# Reading an antibody interface, mutation by mutation

A loop glutamine, hydrogen-bonded by both antibody chains, marks this site on a bacterial transcriptional accessory protein.

Target sequence: MNEKNQPQPQNLKVEVPNEEGFIKYSNFVIVSHSPEELVIDFARIMPGQEGAKVVSRIVMTPKNAKMFMKALENNIENFEKKFGDIALPDNVGFNTPGGVIQ

Starting antibody Fv: VH: QITLKESGPTLVKPTQTLTLTCTVSGFSLTDHGVNWIRQPPGKALEWLGVIYFSGGTDYNAAFMSRLTITKDNSKNQVVLTMNNMDPVDTATYYCARLDFSSDDDPEDYWGQGTLVTVSS VL: DIQMTQSPSSLSASVGDRVTITCKASQDVYDFLAWYQQKPGKAPKLLIYDATDRATGVPDRFSGSGYGTDFTFTISSLQPEDIATYFCQQYFDLPYTFGQGTKLEIK

A model of the two together, with the target as the first chain:
């Protein structure tokens, strides 16, 4: 029930759906682009399986994607101030198409 | 059309090695992994391990010192080998294709199971 | 290993009743949760995956809910053919682990 920790613009009303299955876990992200769009595929890698399943695809303009990147960076910095630095592996899979977050 | 079927001995003496063969049809072992899962009489299912389509394996740590899963893609066979059997290993043994990562709706396919009794 | 604790271990209900079975994980498994039906002498059959999604061909009376550690399986209107043992499974971490099952009987 704690739930909207996202930064929000002042005076913007945000409604979060309460339907079953709206919340999806993702541990793997694929980012791709064309000149007009960035596509963010939120996926999951599951133990005991050899594939990944995309659970949400989000499309943004390049401008909105850049704004998203900065908002995420800010929120992670605030998280690290409260809870300590997040350790990352040395060789996370950045040499695949798009980025990977595990 | 997708089937899996377990075959092998139904009675094994303590300390002997169990070998079960899972014969698959309707899909290729080069495309899908196969799990081994057992169910002791009246108890919960226990996952034993998986062999992936690539040939890699993962085992339940509780069994991995005595458990080996291998396959022959051309024969459509997956083989479970379990050393040093004990009466507590009495169970119905299943091979199963469990696909939670498919882009299509997941489906599960199980063999009919084979009861293996370990007794002197 | 992640322990899956089911409740109740057995229940008896009438045709047409709403039946509810719960499953609790010993740690967060998010939505990596499946429900199975197993009839006597048969292999299990997947009913629900990703906590809430019905597998292909599964009747609408079967549903799942929950996220994290607490999960619920519901049969909205019990039918005679629903006599079986039902159990949950997590697939967030290896080894895959299963609930002990709930034996469902029709009065």
């Amino acid at each position: 029930m704690n739930e909207k920790n996202q930064p929000q613009p002042q005076n913007l009303k945000v409604e979060v759906p309460n339907e079953e299955g709206f919340i999806k876990y993702s541990n793997f992200v694929i980012v791709s682009h064309s000149p007009e769009e960035l596509v963010i595929d939120f996926a999951r890698i599951m133990p005991g399986q050899e594939g990944a399943k995309v659970v949400s695809r989000i499309v943004m303009t390049p401008k909105n994607a850049k704004m998203f990147m900065k908002a995420l960076e800010n929120n992670i910095e605030n998280f690290e101030k409260k809870f300590g630095d997040i350790a990352l592996p040395d060789n996370v899979g950045f040499n695949t198409p798009g980025g990977v977050i595990q | 059309q997708i089937t899996l079927k377990e075959s092998g001995p139904t009675l094994v003496k303590p300390t002997q090695t169990l070998t079960l063969t899972c014969t698959v049809s309707g899909f290729s072992l080069t495309d899908h992994g196969v799990n081994w899962i057992r169910q002791p009489p009246g108890k919960a299912l226990e996952w034993l391990g998986v062999i992936y389509f690539s040939g890699g394996t993962d085992y339940n740590a509780a069994f991995m010192s005595r458990l080996t899963i291998t396959k022959d893609n051309s024969k459509n066979q997956v083989v479970l080998t379990m050393n040093n059997m004990d009466p507590v290993d009495t169970a119905t043994y299943y091979c199963a294709r469990l696909d939670f990562s498919s882009d299509d709706d997941p489906e599960d396919y199980w063999g009919q199971g084979t009861l293996v009794t370990v007794s002197s | 290993d992640i322990q899956m604790t089911q409740s109740p271990s057995s229940l008896s209900a009438s045709v047409g009743d709403r039946v509810t079975i719960t499953c609790k994980a010993s740690q967060d498994v998010y939505d990596f949760l499946a429900w199975y039906q197993q009839k006597p002498g048969k292999a299990p059959k997947l009913l629900i995956y990703d906590a809430t999604d019905r597998a292909t061909g599964v009747p609408d009376r079967f549903s799942g809910s929950g996220y994290g550690t607490d999960f619920t399986f519901t049969i909205s209107s019990l039918q005679p053919e629903d006599i079986a043992t039902y159990f949950c499974q997590q697939y967030f971490d290896l080894p895959y682990t299963f609930g002990q099952g709930t034996k469902l009987e029709i009065k």

Every structure and binding effect here is computed by a model that judges predicted interfaces, and none is measured. H: and L: mark the heavy and light chains, numbered sequentially rather than by an antibody scheme; unprefixed residues are the target's. Each design is built on and compared with the reference, the best so far.

## Design 1

H:Ser54 hydrogen-bonds to Glu50, and L:Asp31 forms a salt bridge with Arg44. What follows from H:p.Ser54Pro with L:p.Asp31Leu?

The pair is predicted to be severely damaging, and no reliable pose emerges. Proline cannot donate hydrogen bonds and leucine has no charge, so either could be responsible.

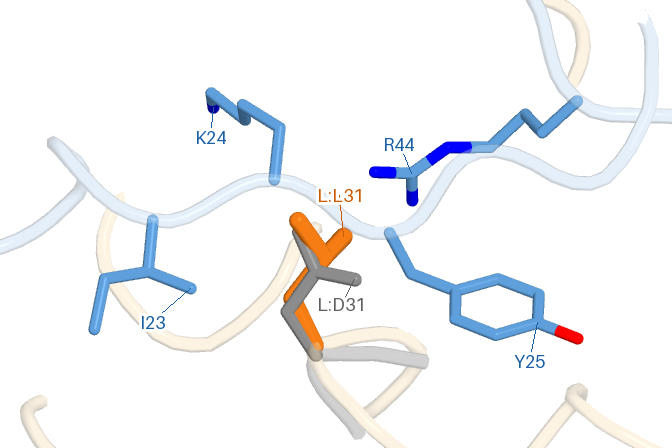
L:p.Asp31Leu overlaid on the earlier pose, old side chain gray and new orange, with target Ile23, Lys24, Tyr25 and Arg44 blue. The close-ups each come from a single predicted structure, whose polar contacts are dashed; the text follows the consensus of the predictions, so the two can differ.

## Design 2

In CDR-H3, H:Ser101 touches and hydrogen-bonds to Gln49. What does the bulk of H:p.Ser101Trp do?

It is predicted to be tolerated, without gain, so the reference stays. Tryptophan spreads over Met46, Gln49, Glu50 and Gly51, perhaps just repaying the lost hydrogen bond.

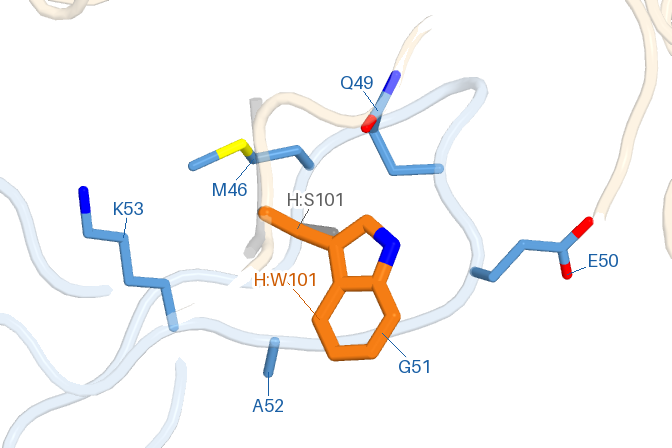
H:p.Ser101Trp with Met46, Gln49, Glu50 and Gly51.

## Design 3

H:Gly33 in CDR-H1 makes no lasting target contact. Can H:p.Gly33Val matter?

It is computed to be favorable and enters the reference. Valine only grazes Gly48 and Glu50, while H:Ser54 loses its hydrogen bonds to Glu50 and H:Ser101 gains one to that residue's backbone. These contacts offer no clear explanation.

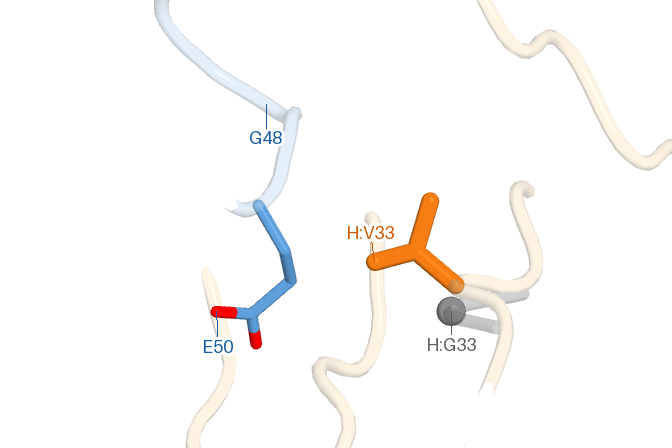
H:p.Gly33Val with Gly48 and Glu50.

## Design 4

H:Ser101 bonds to Gln49 and the Glu50 backbone, and L:Asp31 pairs with Arg44. How does H:p.Ser101Asp with L:p.Asp31Glu fare?

This design is expected to be a stronger binder, and both mutations carry forward. H:Asp101 pairs with Arg44 and touches Lys53, while L:Glu31 reaches Lys24 and the Tyr25 backbone. Together these gains may outweigh the salt bridges lost by CDR-L2.

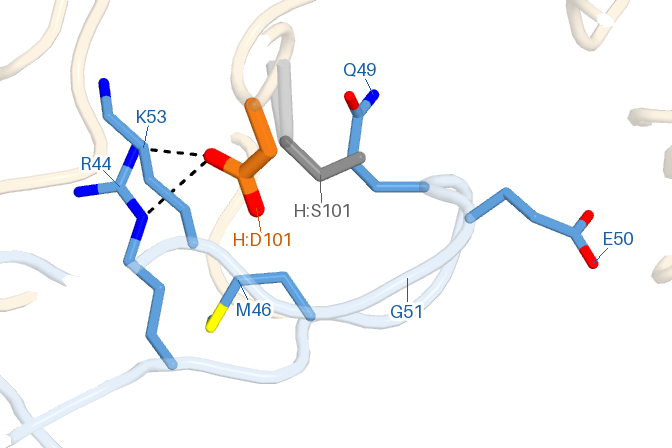
H:p.Ser101Asp with Arg44, Gln49 and Lys53.

## Design 5

H:Asp101 now pairs with Arg44, and L:Phe32 in CDR-L1 lies against Tyr25, Arg44 and Met46. What about H:p.Asp101Ser with L:p.Phe32Ser?

By the model, this design is less likely to bind. H:Ser101 gives up the salt bridge, and L:Ser32 merely brushes Arg44. Lost charge and lost packing may both contribute.

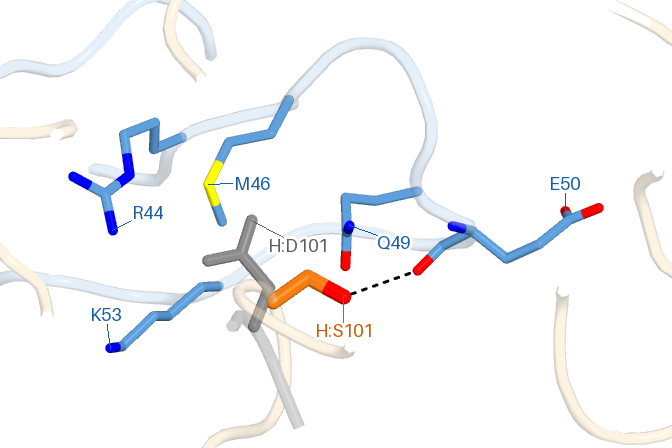
H:p.Asp101Ser with Arg44, Gln49, Glu50 and Lys53.

## Design 6

H:Tyr52 bonds to the Gly48 backbone and touches Glu50, while L:Tyr30 rests on Tyr25. What happens with different rings, H:p.Tyr52His and L:p.Tyr30Trp?

The exchange is computed to be strongly unfavorable. Without a trustworthy pose, we can only suspect that ring size or shape matters at one or both sites.

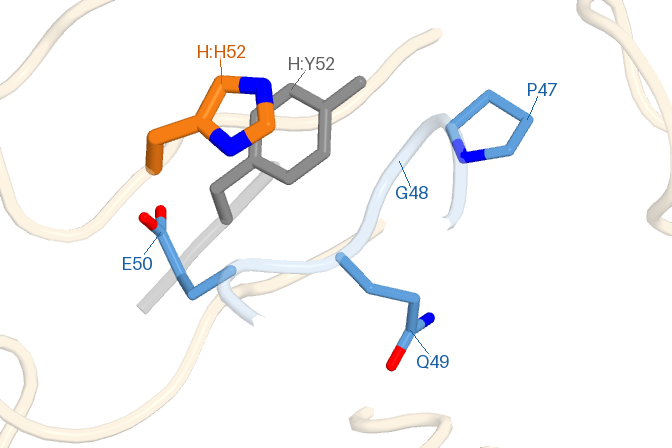
H:p.Tyr52His with Pro47, Gly48, Gln49 and Glu50.

## Design 7

H:Phe53 contacts Glu50, and L:Phe32 covers Tyr25, Arg44 and Met46. How do the polar replacements H:p.Phe53Gln and L:p.Phe32Arg compare?

A far weaker binder is expected, and the model cannot place it confidently. Repulsion between the new arginine and Arg44 is plausible, though not isolated here.

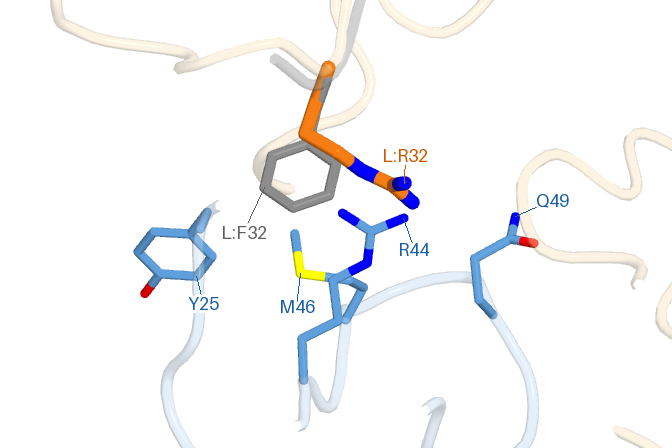
L:p.Phe32Arg with Tyr25, Arg44, Met46 and Gln49.

## Design 8

Take the same phenylalanines, one on Glu50 and the other on Tyr25, Arg44 and Met46. What of H:p.Phe53Ser with L:p.Phe32Ile?

The pair is predicted to be advantageous and becomes part of the reference. H:Ser53 adds a hydrogen bond to Glu50, L:Ile32 keeps the ring's partners, and L:Asp50 regains Lys53. A hydroxyl may suit the acid and a compact hydrophobe the patch, but their contributions are not separated.

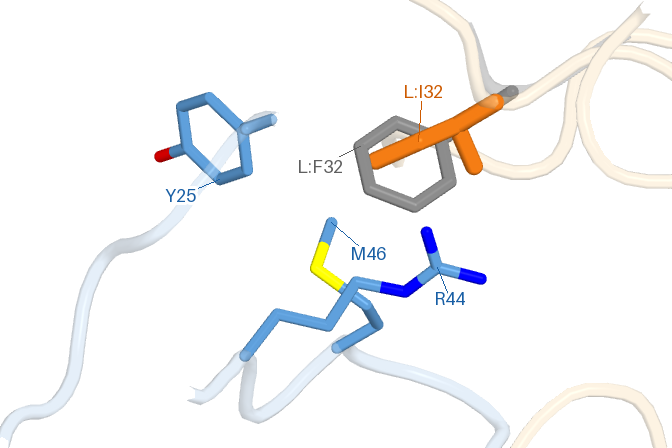
L:p.Phe32Ile with Tyr25, Arg44 and Met46.

## Design 9

In this reference, L:Glu31 contacts Lys24 and Tyr25 and also pairs with Arg44; L:Phe92 touches Tyr25 and Met46. Suppose the charge moves, through L:p.Glu31Gln and L:p.Phe92Glu?

The move is computed to be unfavorable. L:Gln31 lacks the salt bridge, and both L:Glu92 and L:Ile32 miss Tyr25. Either loss could explain the result.

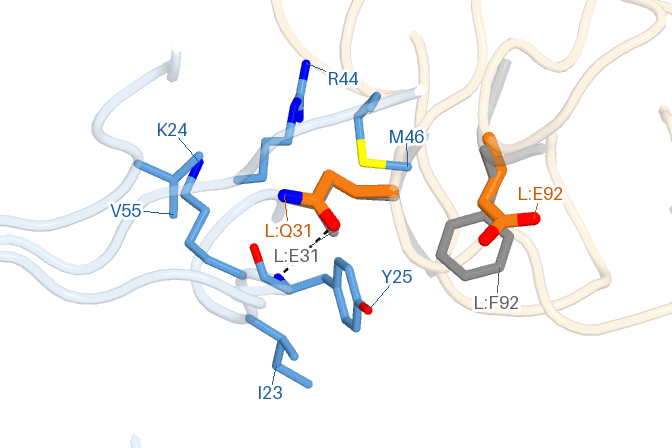
L:p.Glu31Gln and L:p.Phe92Glu with Lys24, Tyr25, Arg44 and Met46.

## Design 10

L:Glu31 bonds to Tyr25 and Arg44, and L:Tyr96 to Gln49 and the Pro47 and Gly48 backbone. Where do L:p.Glu31Leu and L:p.Tyr96Gly lead?

The expected result is a weaker binder. Leucine retains only packing against Lys24 and Tyr25, and glycine has no stable contact, suggesting that the lost polar bonds matter.

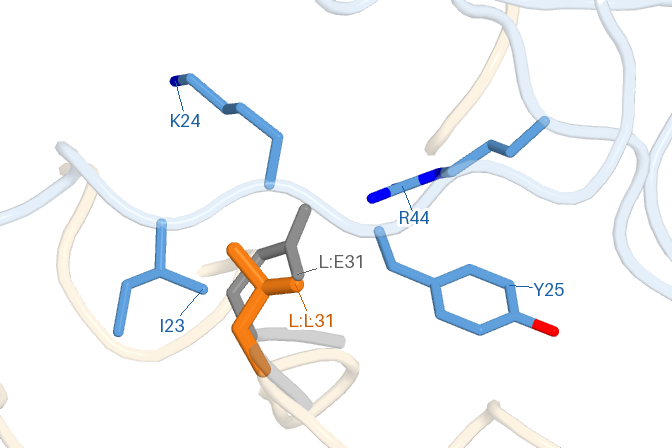
L:p.Glu31Leu with Ile23, Lys24, Tyr25 and Arg44.

## Design 11

H:Phe100 lies against Gln49, and L:Leu94 against Pro47 and Gly48. Do H:p.Phe100Tyr and L:p.Leu94Phe shift the balance?

The pair is computed to be neutral and is not kept. Both larger residues retain the old partners, which may explain the tie, though L:Tyr96 loses its Gly48 bond.

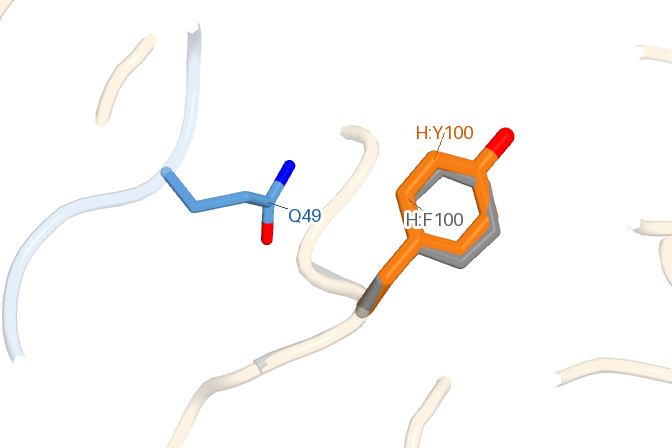
H:p.Phe100Tyr with Gln49.

## Design 12

H:Val33 now rests on Glu50, while L:Glu31 engages Lys24, Tyr25 and Arg44. What if both shrink, through H:p.Val33Gly and L:p.Glu31Ser?

Binding becomes less likely, by the model. Glycine's backbone bonds to Glu50, but serine scarcely reaches the target. Design 3 suggests that removing valine costs something, and losing the acid may add to it.

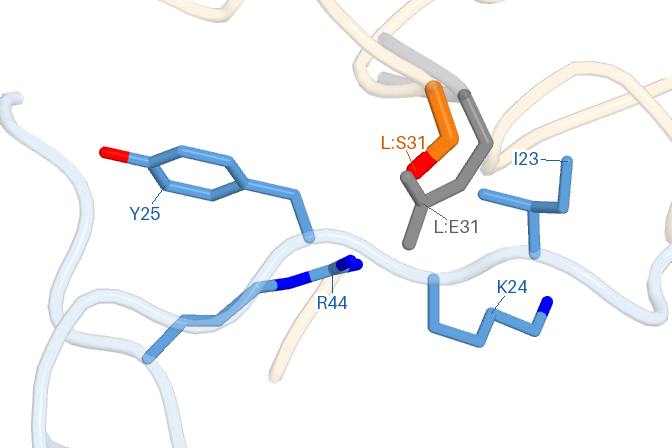
L:p.Glu31Ser with Ile23, Lys24, Tyr25 and Arg44.

## Design 13

L:Leu94 in CDR-L3 meets Pro47 and Gly48. What does L:p.Leu94Phe do alone?

It is predicted to be tolerated, leaving the reference unchanged. The ring covers the same residues, and L:Tyr96 again loses its Gly48 bond. Either hydrophobe apparently serves.

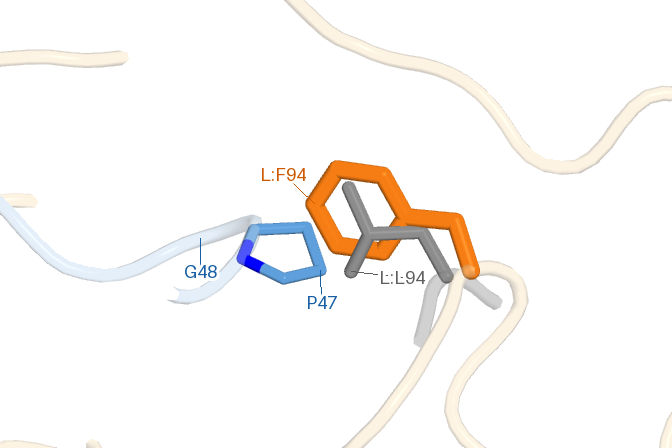
L:p.Leu94Phe with Pro47 and Gly48.

## Design 14

L:Ile32 sits on Tyr25, Arg44 and Met46, and framework L:Tyr49 skims Lys53. How does the site take L:p.Ile32Trp with L:p.Tyr49Trp?

The pair is predicted to be highly damaging. L:Trp49 still skims Lys53, but L:Trp32 trades Tyr25 for Lys53 and Val55, and H:Asp101 loses its Arg44 salt bridge. The large ring may crowd that acid aside.

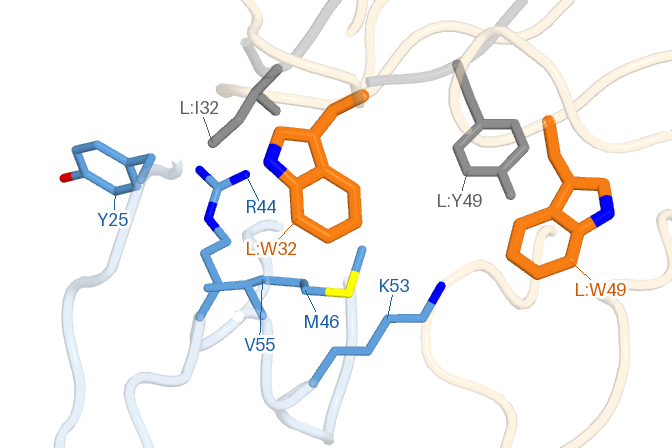
L:p.Ile32Trp and L:p.Tyr49Trp with Tyr25, Arg44, Met46, Lys53 and Val55.

## Design 15

L:Glu31 and L:Ile32 together span Lys24, Tyr25, Arg44 and Met46. What if L:p.Glu31Asp and L:p.Ile32Phe restore the starting residues?

The reversal is computed to be unfavorable. Phenylalanine keeps isoleucine's partners, but aspartate holds only Arg44, whose salt bridge to H:Asp101 disappears. Glutamate's extra reach may let both acids share the arginine.

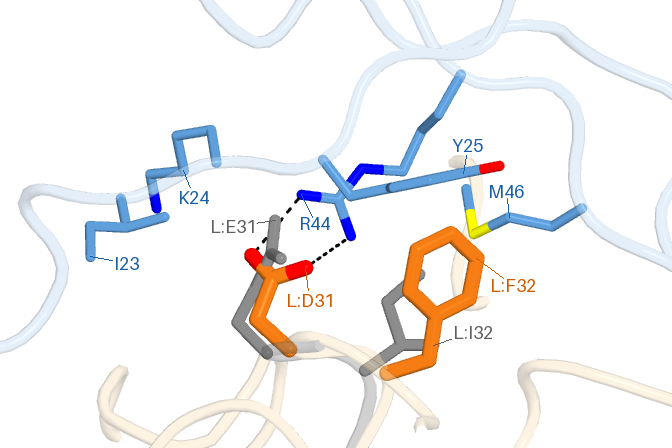
L:p.Glu31Asp and L:p.Ile32Phe with Lys24, Tyr25, Arg44 and Met46.

## Design 16

H:Ser53 hydrogen-bonds to Glu50, and H:Phe100 holds Gln49. What would you expect from H:p.Ser53Arg with H:p.Phe100Thr?

The model makes this design less likely to bind. Arginine forms a salt bridge with Glu50 and threonine bonds to Gln49, but Gln49 loses the ring and its bonds to H:Leu98 and L:Tyr96. Those losses may outweigh the new charge pair.

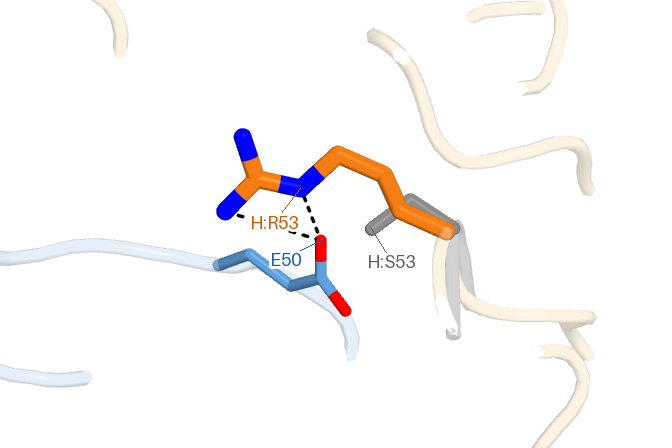
H:p.Ser53Arg with Glu50.

## Design 17

L:Ile32 touches positively charged Arg44 as well as Tyr25 and Met46. How does an acid do there, with L:p.Ile32Glu?

This design is expected to be a much weaker binder. Glutamate pairs with Arg44 but abandons Tyr25 and Met46, and H:Asp101 loses its own bridge. The mutation seems to sacrifice packing merely to swap salt bridges.

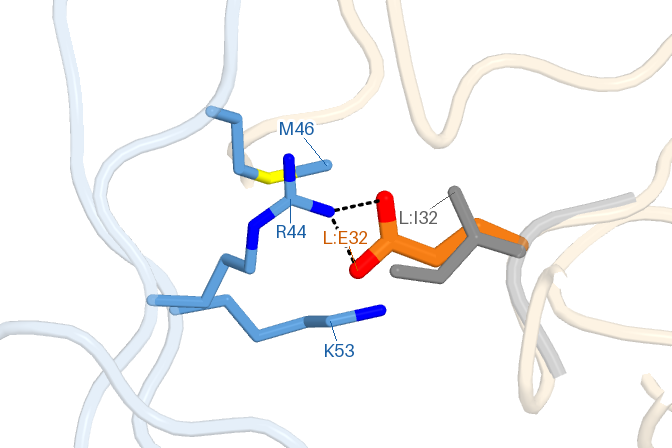
L:p.Ile32Glu with Arg44, Met46 and Lys53, the old binder overlaid on the new pose.

## Design 18

H:Ser54 now only grazes Glu50, and H:Ser102 has no regular partner. What do the charges of H:p.Ser54Lys and H:p.Ser102Asp bring?

Their effect is computed to be neutral, and the reference stands. Neither gains a contact, probably because both lie at the interface's edge.

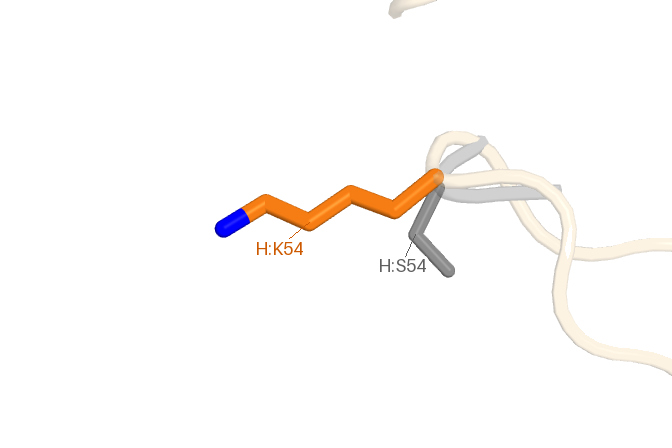
H:p.Ser54Lys, with no target residue close enough to draw.

## What the target asks of a binder

Design 8 is the best overall and is predicted to be a far stronger binder than the start. It carries H:p.Gly33Val, H:p.Phe53Ser, H:p.Ser101Asp, L:p.Asp31Glu and L:p.Phe32Ile.

Its sequence: VH: QITLKESGPTLVKPTQTLTLTCTVSGFSLTDHVVNWIRQPPGKALEWLGVIYSSGGTDYNAAFMSRLTITKDNSKNQVVLTMNNMDPVDTATYYCARLDFDSDDDPEDYWGQGTLVTVSS VL: DIQMTQSPSSLSASVGDRVTITCKASQDVYEILAWYQQKPGKAPKLLIYDATDRATGVPDRFSGSGYGTDFTFTISSLQPEDIATYFCQQYFDLPYTFGQGTKLEIK

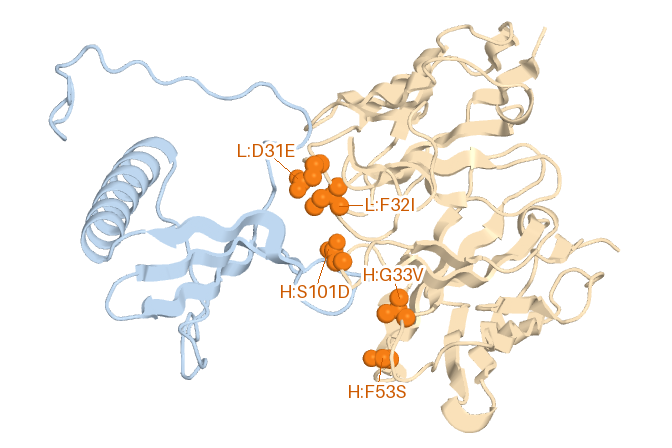
The final complex, target pale blue and binder pale orange, with side chains that differ from the start as orange spheres.

Along the loop from Pro47 to Glu50, the predictions favor hydrogen bonds and aromatic packing: tyrosines at H:52 and L:96, a ring at H:100, serine at H:53 and valine at H:33. Around Arg44 and Lys53 they favor the acids H:Asp101, L:Glu31 and L:Asp50. Over Tyr25 and Met46 they favor a medium-sized hydrophobe at L:32, supported by L:Tyr30 and L:Phe92. Most of these preferences rest on paired mutations or contacts alone; those for valine at H:33 and against glutamate at L:32 are isolated.

The model allows some freedom at L:94, H:54 and H:102. It argues against charge or excess bulk at L:32, stripping the bonds around Gln49, and buying a new salt bridge at the cost of existing packing.